The target was a bacterial holo-[acyl-carrier-protein] synthase, with this sequence: MYIVGHSLKIVETRRIAKLMERLGARFETQRFTPTELNVIESNVKRIQYLTGRFATKEAILTVLGQGWSQGISWLDIEVQRMPTGEPSVVLYGNCQKIATKLGIRKWLISISHVSSCAAACAIALGTGSEPVTPKTSVS

The starting binder was a nanobody, numbered here sequentially along its chain: EVQLVESGGGLVQPGGSLTLSCAASGFTSPILLMAWYRQAPGKKRELVAFITDEGIIRYMDSVKGRFTISRDNAKNSVYLQMNSLRAEDTAVYYCAAGPEDSPGLSWGQGTLVTVSS

This is the structural model for those sequences.
């Protein structure tokens, strides 16, 4: 496997809190899948948690070379938690199609939080041959 | 009191079809999203499909093309048409709903779907 791409995103918790205050539950349902919304947390911890997911989706979209327009939805990316505690991701729709075309077979996700922000790193791994070594083979 | 009641589960042969229904009651605000989850023995509960009040629909890859989610807002109901059923679709299927006036999801009790010869 080799790295197809990677990205780091940092998102302020206050930005998410303001969006949730202004837009209410619609902010959540437009940007997060039911799995991501299925958490038992206080408002403060919930905002921190969702900020990490938001940053993760931004990082993945950057790796795919895409924006949130034209057939690309926040709901095409689902950040999950493995039983061991580390984050993982499932792609749907056009995001999955694009990832497949790029040769992406696996995602490595890391998320870190402090009270003021969340940071997310996404690494896309592909399978296949290494680049052709510069050797002369003419037969 | 908020309630989600699933129905339509049962035993079906591989290649067969079932329709699951979920009726939501007791919600005092619009339901912004409705979803189907499933949990096979010894596995994590997993998202199968969801539909928002704005008409956004998503499916997990293994069911895409075989399952269809729909909702009836007048009845506060969500449906899952399951076609071309396979043994790996055997699970307890749960309905979930996210109302406008509160964060998070409300859950049903589940309905068992068994796909076997």
């Amino acid at each position: 496997m080799y790295i197809v791409g990677h990205s780091l995103k940092i998102v302020e918790t206050r930005r998410i809190a303001k969006l949730m205050e202004r837009l209410g539950a619609r902010f959540e349902t437009q940007r997060f899948t039911p799995t991501e919304l299925n958490v038992i947390e206080s408002n403060v911890k919930r905002i921190q948690y969702l900020t990490g997911r938001f940053a993760t989706k931004e990082a993945i979209l950057t790796v795919l070379g895409q924006g949130w327009s034209q057939g690309i939805s926040w709901l095409d990316i689902e950040v999950q938690r493995m039983p061991t505690g580390e984050p993982s991701v499932v792609l749907y729709g056009n995001c999955q199609k694009i990832a497949t075309k790029l040769g992406i077979r696996k995602w490595l996700i890391s998320i870190s939080h402090v009270s003021s922000c969340a940071a997310a790193c996404a690494i896309a791994l592909g399978t296949g041959s290494e680049p052709v070594t510069p050797k002369t083979s003419v037969s | 009191e908020v309630q989600l009641v699933e129905s339509g589960g049962g035993l079906v042969q591989p290649g067969g079809s079932l329709t699951l229904s979920c009726a939501a009651s007791g919600f005092t605000s619009p339901i912004l999203l409705m979803a189907w989850y499933r949990q096979a023995p010894g596995k994590k509960r997993e998202l199968v499909a969801f539909i928002t009040d704005e008409g956004i629909i998503r499916y997990m890859d293994s069911v895409k093309g075989r399952f269809t989610i729909s909702r009836d807002n007048a009845k506060n109901s969500v449906y899952l048409q399951m076609n071309s059923l396979r043994a790996e679709d055997t699970a307890v299927y749960y309905c979930a709903a996210g109302p406008e006036d509160s964060p998070g999801l409300s859950w049903g009790q589940g309905t068992l779907v068994t796909v076997s010869s």

The site centred on a largely helical stretch of the target from A25 to N38, together with R46 and L75. Target P34 lay among binder L33, A35, Y37, L47, F50 and L105, while target R26 formed salt bridges with binder D53, E54 and E100. All structures and binding outcomes described here were computed rather than measured. Each mutant was built on the current lead, initially the starting nanobody, and compared with it.

The first mutant combined F50L in CDR2 with P103W in CDR3. Binder F50 had rested against target T33, P34 and L75, and binder P103 against target R46. The pair weakened predicted binding. The mutant could not be placed reliably on the target, so its contacts were unknown, and either the smaller leucine or the bulkier tryptophan could have been responsible.

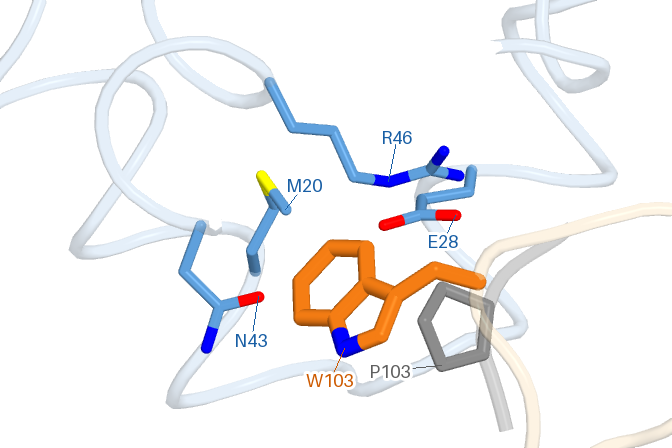
P103W near target M20, E28, N43 and R46, with the old side chain in gray, the new one in orange and target residues in blue. These views use one predicted model apiece and draw its polar contacts as dashes; the discussion ignores those that don't recur across predictions.

P99S, G104E and L105F changed CDR3 together. Binder P99 had grazed target A25, G104 had skimmed target E28, L37 and R46, and L105 had lain against target P34 and N38. With these substitutions in place, predicted binding was weaker than for the current lead. No dependable arrangement of the complex emerged to show whether the added flexibility, charge or bulk was at fault.

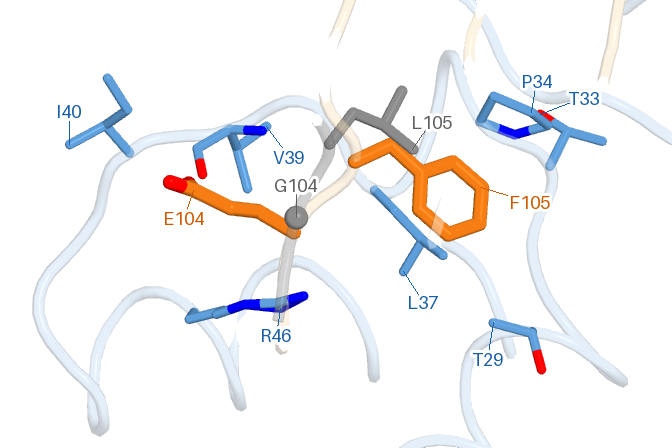
L105F and G104E, with target T29, P34, L37 and R46 among the residues drawn.

L33D and F50S replaced hydrophobic side chains with polar ones. Binder L33, in CDR1, had touched target T29 and shared target P34 with binder F50. Bearing both substitutions, the binder was predicted to bind less strongly. Its position was uncertain, but a carboxylate and a small hydroxyl group would plausibly make poor partners for a nonpolar proline ring.

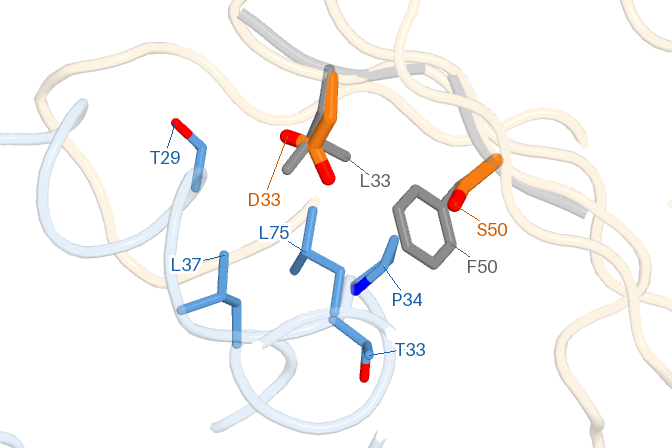
L33D and F50S laid onto the current lead's pose, beside target T29, T33, P34 and L75.

L32P and L33A altered neighbours in CDR1, where L32 had contacted target A25, R26 and T29, and L33 target T29 and P34. The modelled complex held together less tightly than that of the current lead and had no well-defined geometry. Losing the leucines may have uncovered the target surface around T29, and proline may also have distorted the loop.

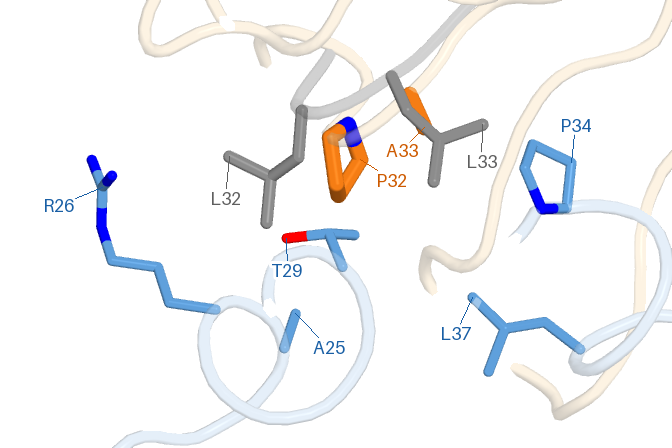
L32P and L33A with target A25, R26, T29, P34 and L37.

Another mutant carried L33H, F50R and R58L. Binder L33 and F50 had both met target P34, and binder R58 had formed a salt bridge with target D76. In the prediction, the combination seemed to hurt binding. It gave no trustworthy contacts, although polar groups near P34 and the removal of a charge pair were both reasonable suspects.

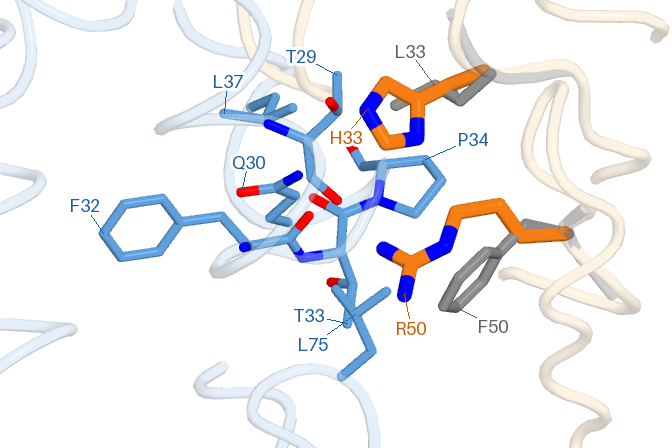
F50R and L33H superimposed on the current lead's pose, near target T29, Q30, P34 and L75.

F50S was then paired with P99A. The binder's phenylalanine had covered target T33, P34 and L75, whereas its proline had only brushed target A25. Under these substitutions, the computed interface became weaker, and the binding mode was unresolved. Every mutant so far that removed the aromatic ring at position 50 had fared worse, which suggested that the ring mattered, though none had changed it alone.

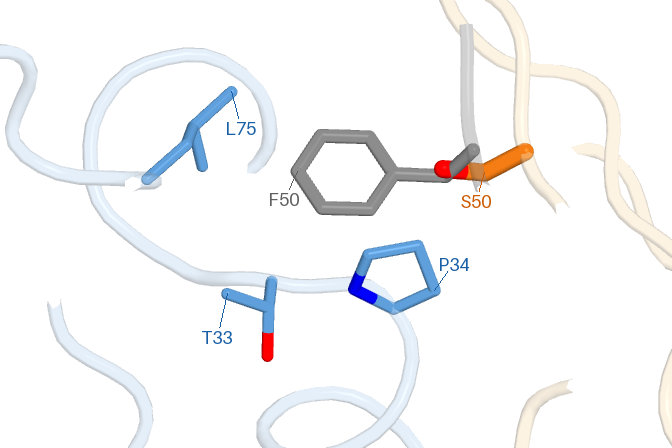
F50S beside target T33, P34 and L75.

A35F, R58Y and E100L spanned the three CDRs. Binder A35 had touched target P34, while binder R58 and E100 had formed salt bridges with target D76 and R26, respectively. Together the substitutions weakened predicted binding, leaving the starting nanobody as the current lead. With no credible placement to inspect, crowding at P34 and lost charge pairing remained only possible explanations.

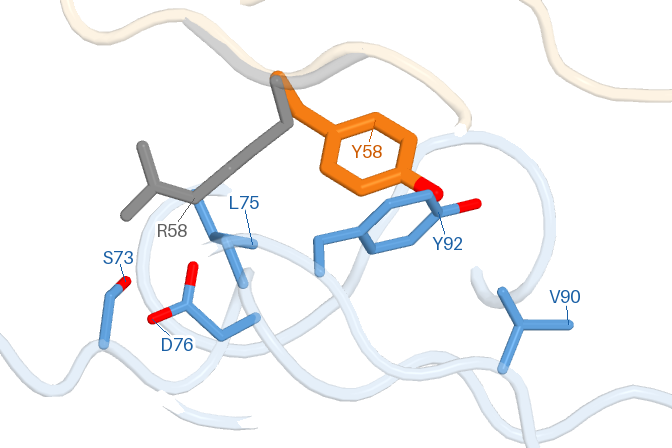
R58Y overlaid on the current lead's pose, with target S73, L75, D76, V90 and Y92.

P99L, S102N and G104Y fell at lightly engaged CDR3 positions. Binder P99 had just reached target A25, S102 had made no lasting contact, and G104 had grazed target E28, L37 and R46. With all three in place, predicted binding was stronger than for the current lead, and they were carried forward.

Binder Y104 now hydrogen-bonded to the backbone of target E41 and leaned on target R46, while binder L99 and N102 remained as detached as their predecessors. The backbone of binder P103 also gained a hydrogen bond to target R46, and binder L47 lost touch with target P34. Tyrosine was the likeliest contributor, since its ring can lie along an arginine while its hydroxyl reaches a polar partner, but it was not tested separately.

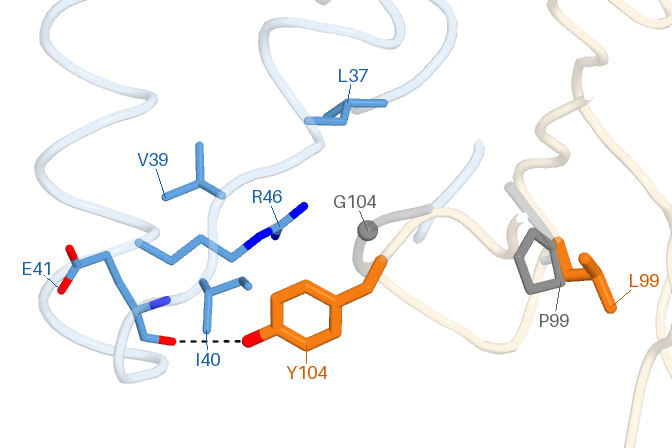
G104Y and P99L with target L37, V39, I40, E41 and R46.

L105F was next made alone, enlarging the binder leucine that had contacted target P34 and N38. Bearing this substitution, the binder was expected to bind less strongly, and the leucine stayed. The complex was too uncertain for contacts to explain the result.

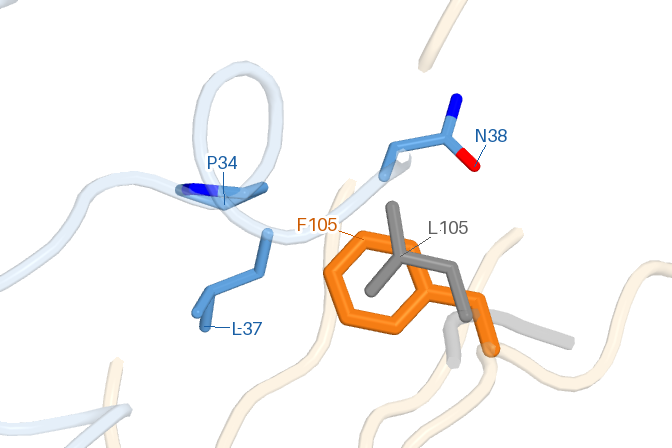
L105F next to target P34, L37 and N38.

G98I added a branched hydrophobic side chain in CDR3, where glycine had made no consistent contact with the target. The complex with this mutant was predicted to be far tighter than that of the current lead, and G98I was kept.

Binder I98 settled against target T29 and L37. Elsewhere, binder L47 regained target P34 and binder P103 again pressed against target R46, while binder L33 lost target T29 and binder A35 and Y37 no longer packed against target P34. Isoleucine probably filled space that glycine had left empty, burying nonpolar surface on the target's threonine and leucine. Because it was the only substitution, the large gain could be assigned to it.

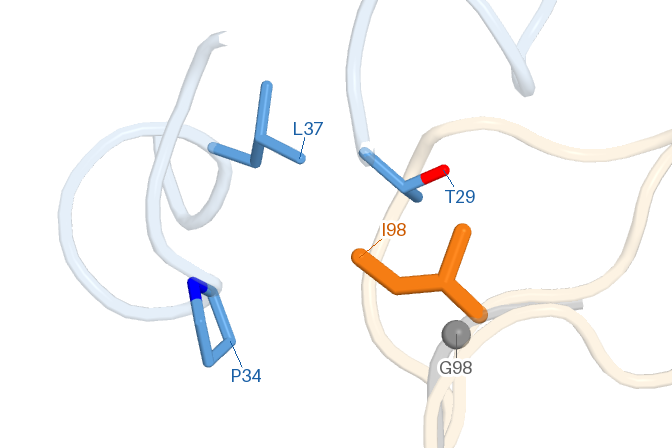
G98I among target T29, P34 and L37.

P103W returned as a single substitution. Binder P103 had by now lain against target E28 and R46, with its backbone hydrogen-bonded to R46. The substitution seemed to hurt predicted binding severely and was dropped. Binder W103 touched target A25, E28 and R46, but the hydrogen bond was gone. Proline may have held the loop in a shape suited to that bond, a role that a larger surface could not replace.

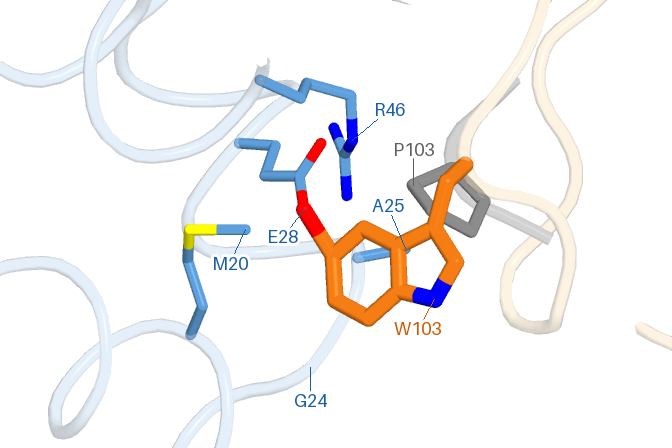
P103W alongside target M20, G24, A25, E28 and R46.

R58S, E100D and L105W came together. Binder R58 had paired with target D76 and touched target Y92, E100 had paired with target R26, and L105 had met target P34 and N38. Under these substitutions, the modelled interface became far weaker, with no reliable orientation for the binder. The shorter side chains may have fallen short of their partners, or tryptophan may have been too large.

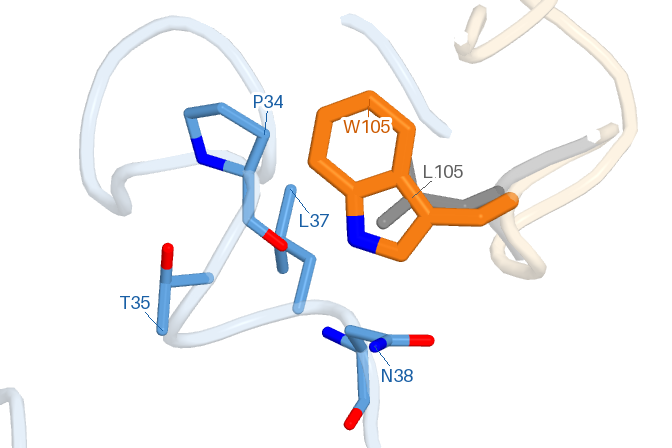
L105W placed on the current lead's pose, near target P34, T35, L37 and N38.

D53E was combined with L105F. Binder D53 had formed a salt bridge with target R26, and binder L105 had still rested on target P34 and N38. The pair improved predicted binding, and this mutant became the current lead.

Binder E53 kept the salt bridge, and F105 reached target L37 as well as P34 and N38. Hydrogen bonds appeared from binder R58 to the backbone of target L75 and from binder Y104 to target N43. Binder Y37 lost its hydrogen bonding to target T35, and binder F50 its contact with target T33. L105F alone had been unfavorable before G98I, so the isoleucine, which also touched target L37, may have created a better setting for the ring. Alternatively, the longer acid at position 53 may have supplied the gain.

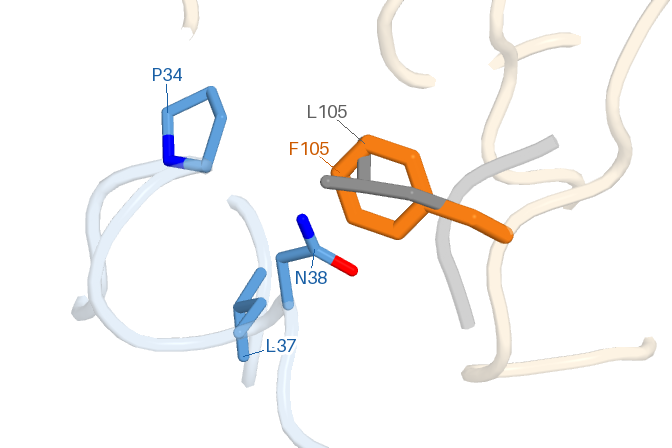
L105F with target P34, L37 and N38.

L32G, I98L and L99Y followed. Binder L32 had covered target A25, R26 and T29, I98 had sat against target T29 and L37, and L99 had only skimmed target A25. With these in place, computed binding was far weaker than for the current lead. No clear binding geometry emerged. Removing one side chain at T29 while reshaping another was a plausible cause, although the new tyrosine could also have interfered.

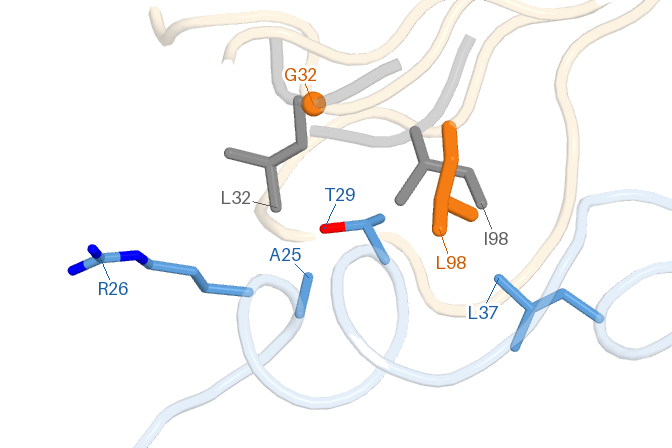
I98L and L32G near target A25, R26, T29 and L37.

F50Y added a hydroxyl group to the binder ring that had been resting on target P34. Bearing this substitution, the binder was predicted to bind with about the same strength, and F50 was retained. Y50 still met target P34, although binder Y104 lost its hydrogen bond to target N43. The result fitted the idea that either aromatic ring could cover the proline.

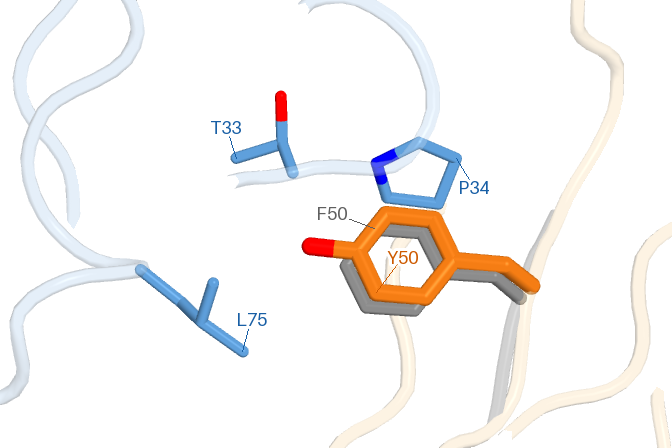
F50Y beside target T33, P34 and L75.

E54D shortened a CDR2 glutamate that had hydrogen-bonded to target Q30. The modelled complex was about as tight as that of the current lead, which stayed unchanged. Binder D54 only brushed Q30, and the bond between binder Y104 and target N43 again disappeared. Both hydrogen bonds apparently contributed little, perhaps because water could satisfy the same groups.

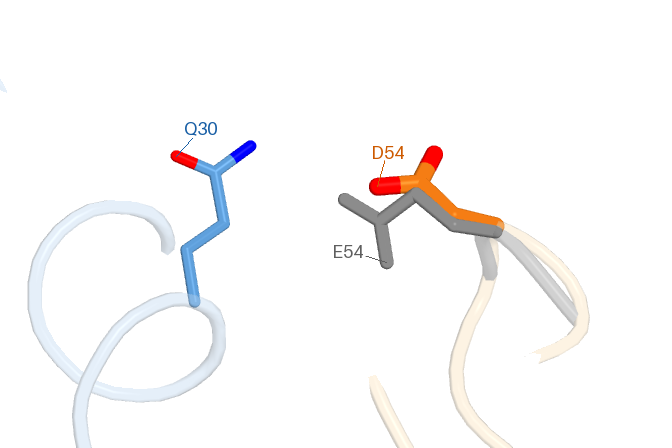
E54D next to target Q30.

The best design overall carried D53E, G98I, P99L, S102N, G104Y and L105F. It had a confidently modelled interface and was predicted to bind far better than the start, with this sequence: EVQLVESGGGLVQPGGSLTLSCAASGFTSPILLMAWYRQAPGKKRELVAFITEEGIIRYMDSVKGRFTISRDNAKNSVYLQMNSLRAEDTAVYYCAAILEDNPYFSWGQGTLVTVSS

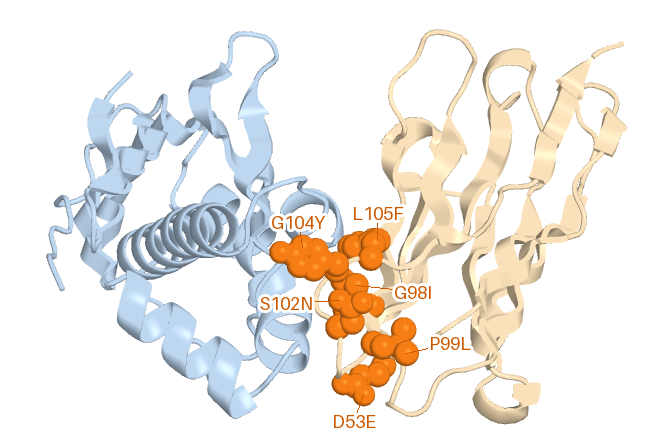
The whole final complex, with the target in pale blue, the binder in pale orange and the side chains that differ from the start as orange spheres.

The predictions favored a binder that covered target T29, P34 and L37 with hydrophobic side chains. Isoleucine at binder position 98 had the clearest support, and it was accompanied by leucines at 32, 33 and 47 and an aromatic ring, phenylalanine or tyrosine, at 50. Phenylalanine at 105 was favored only in the company of I98 and E53. Around this core, the preferred binder offered acids at 53 and 100 to target R26, proline at 103 and tyrosine at 104 to target R46, and I56 and R58 to the region of target L75.

The clearest substitution to avoid was tryptophan at binder position 103. The predictions also disfavored mutants that shrank the leucines at 32 or 33, made 33 polar, removed the ring at 50, or replaced R58 or E100, although these changes were seen only in combinations. They were indifferent to glutamate or aspartate at 54.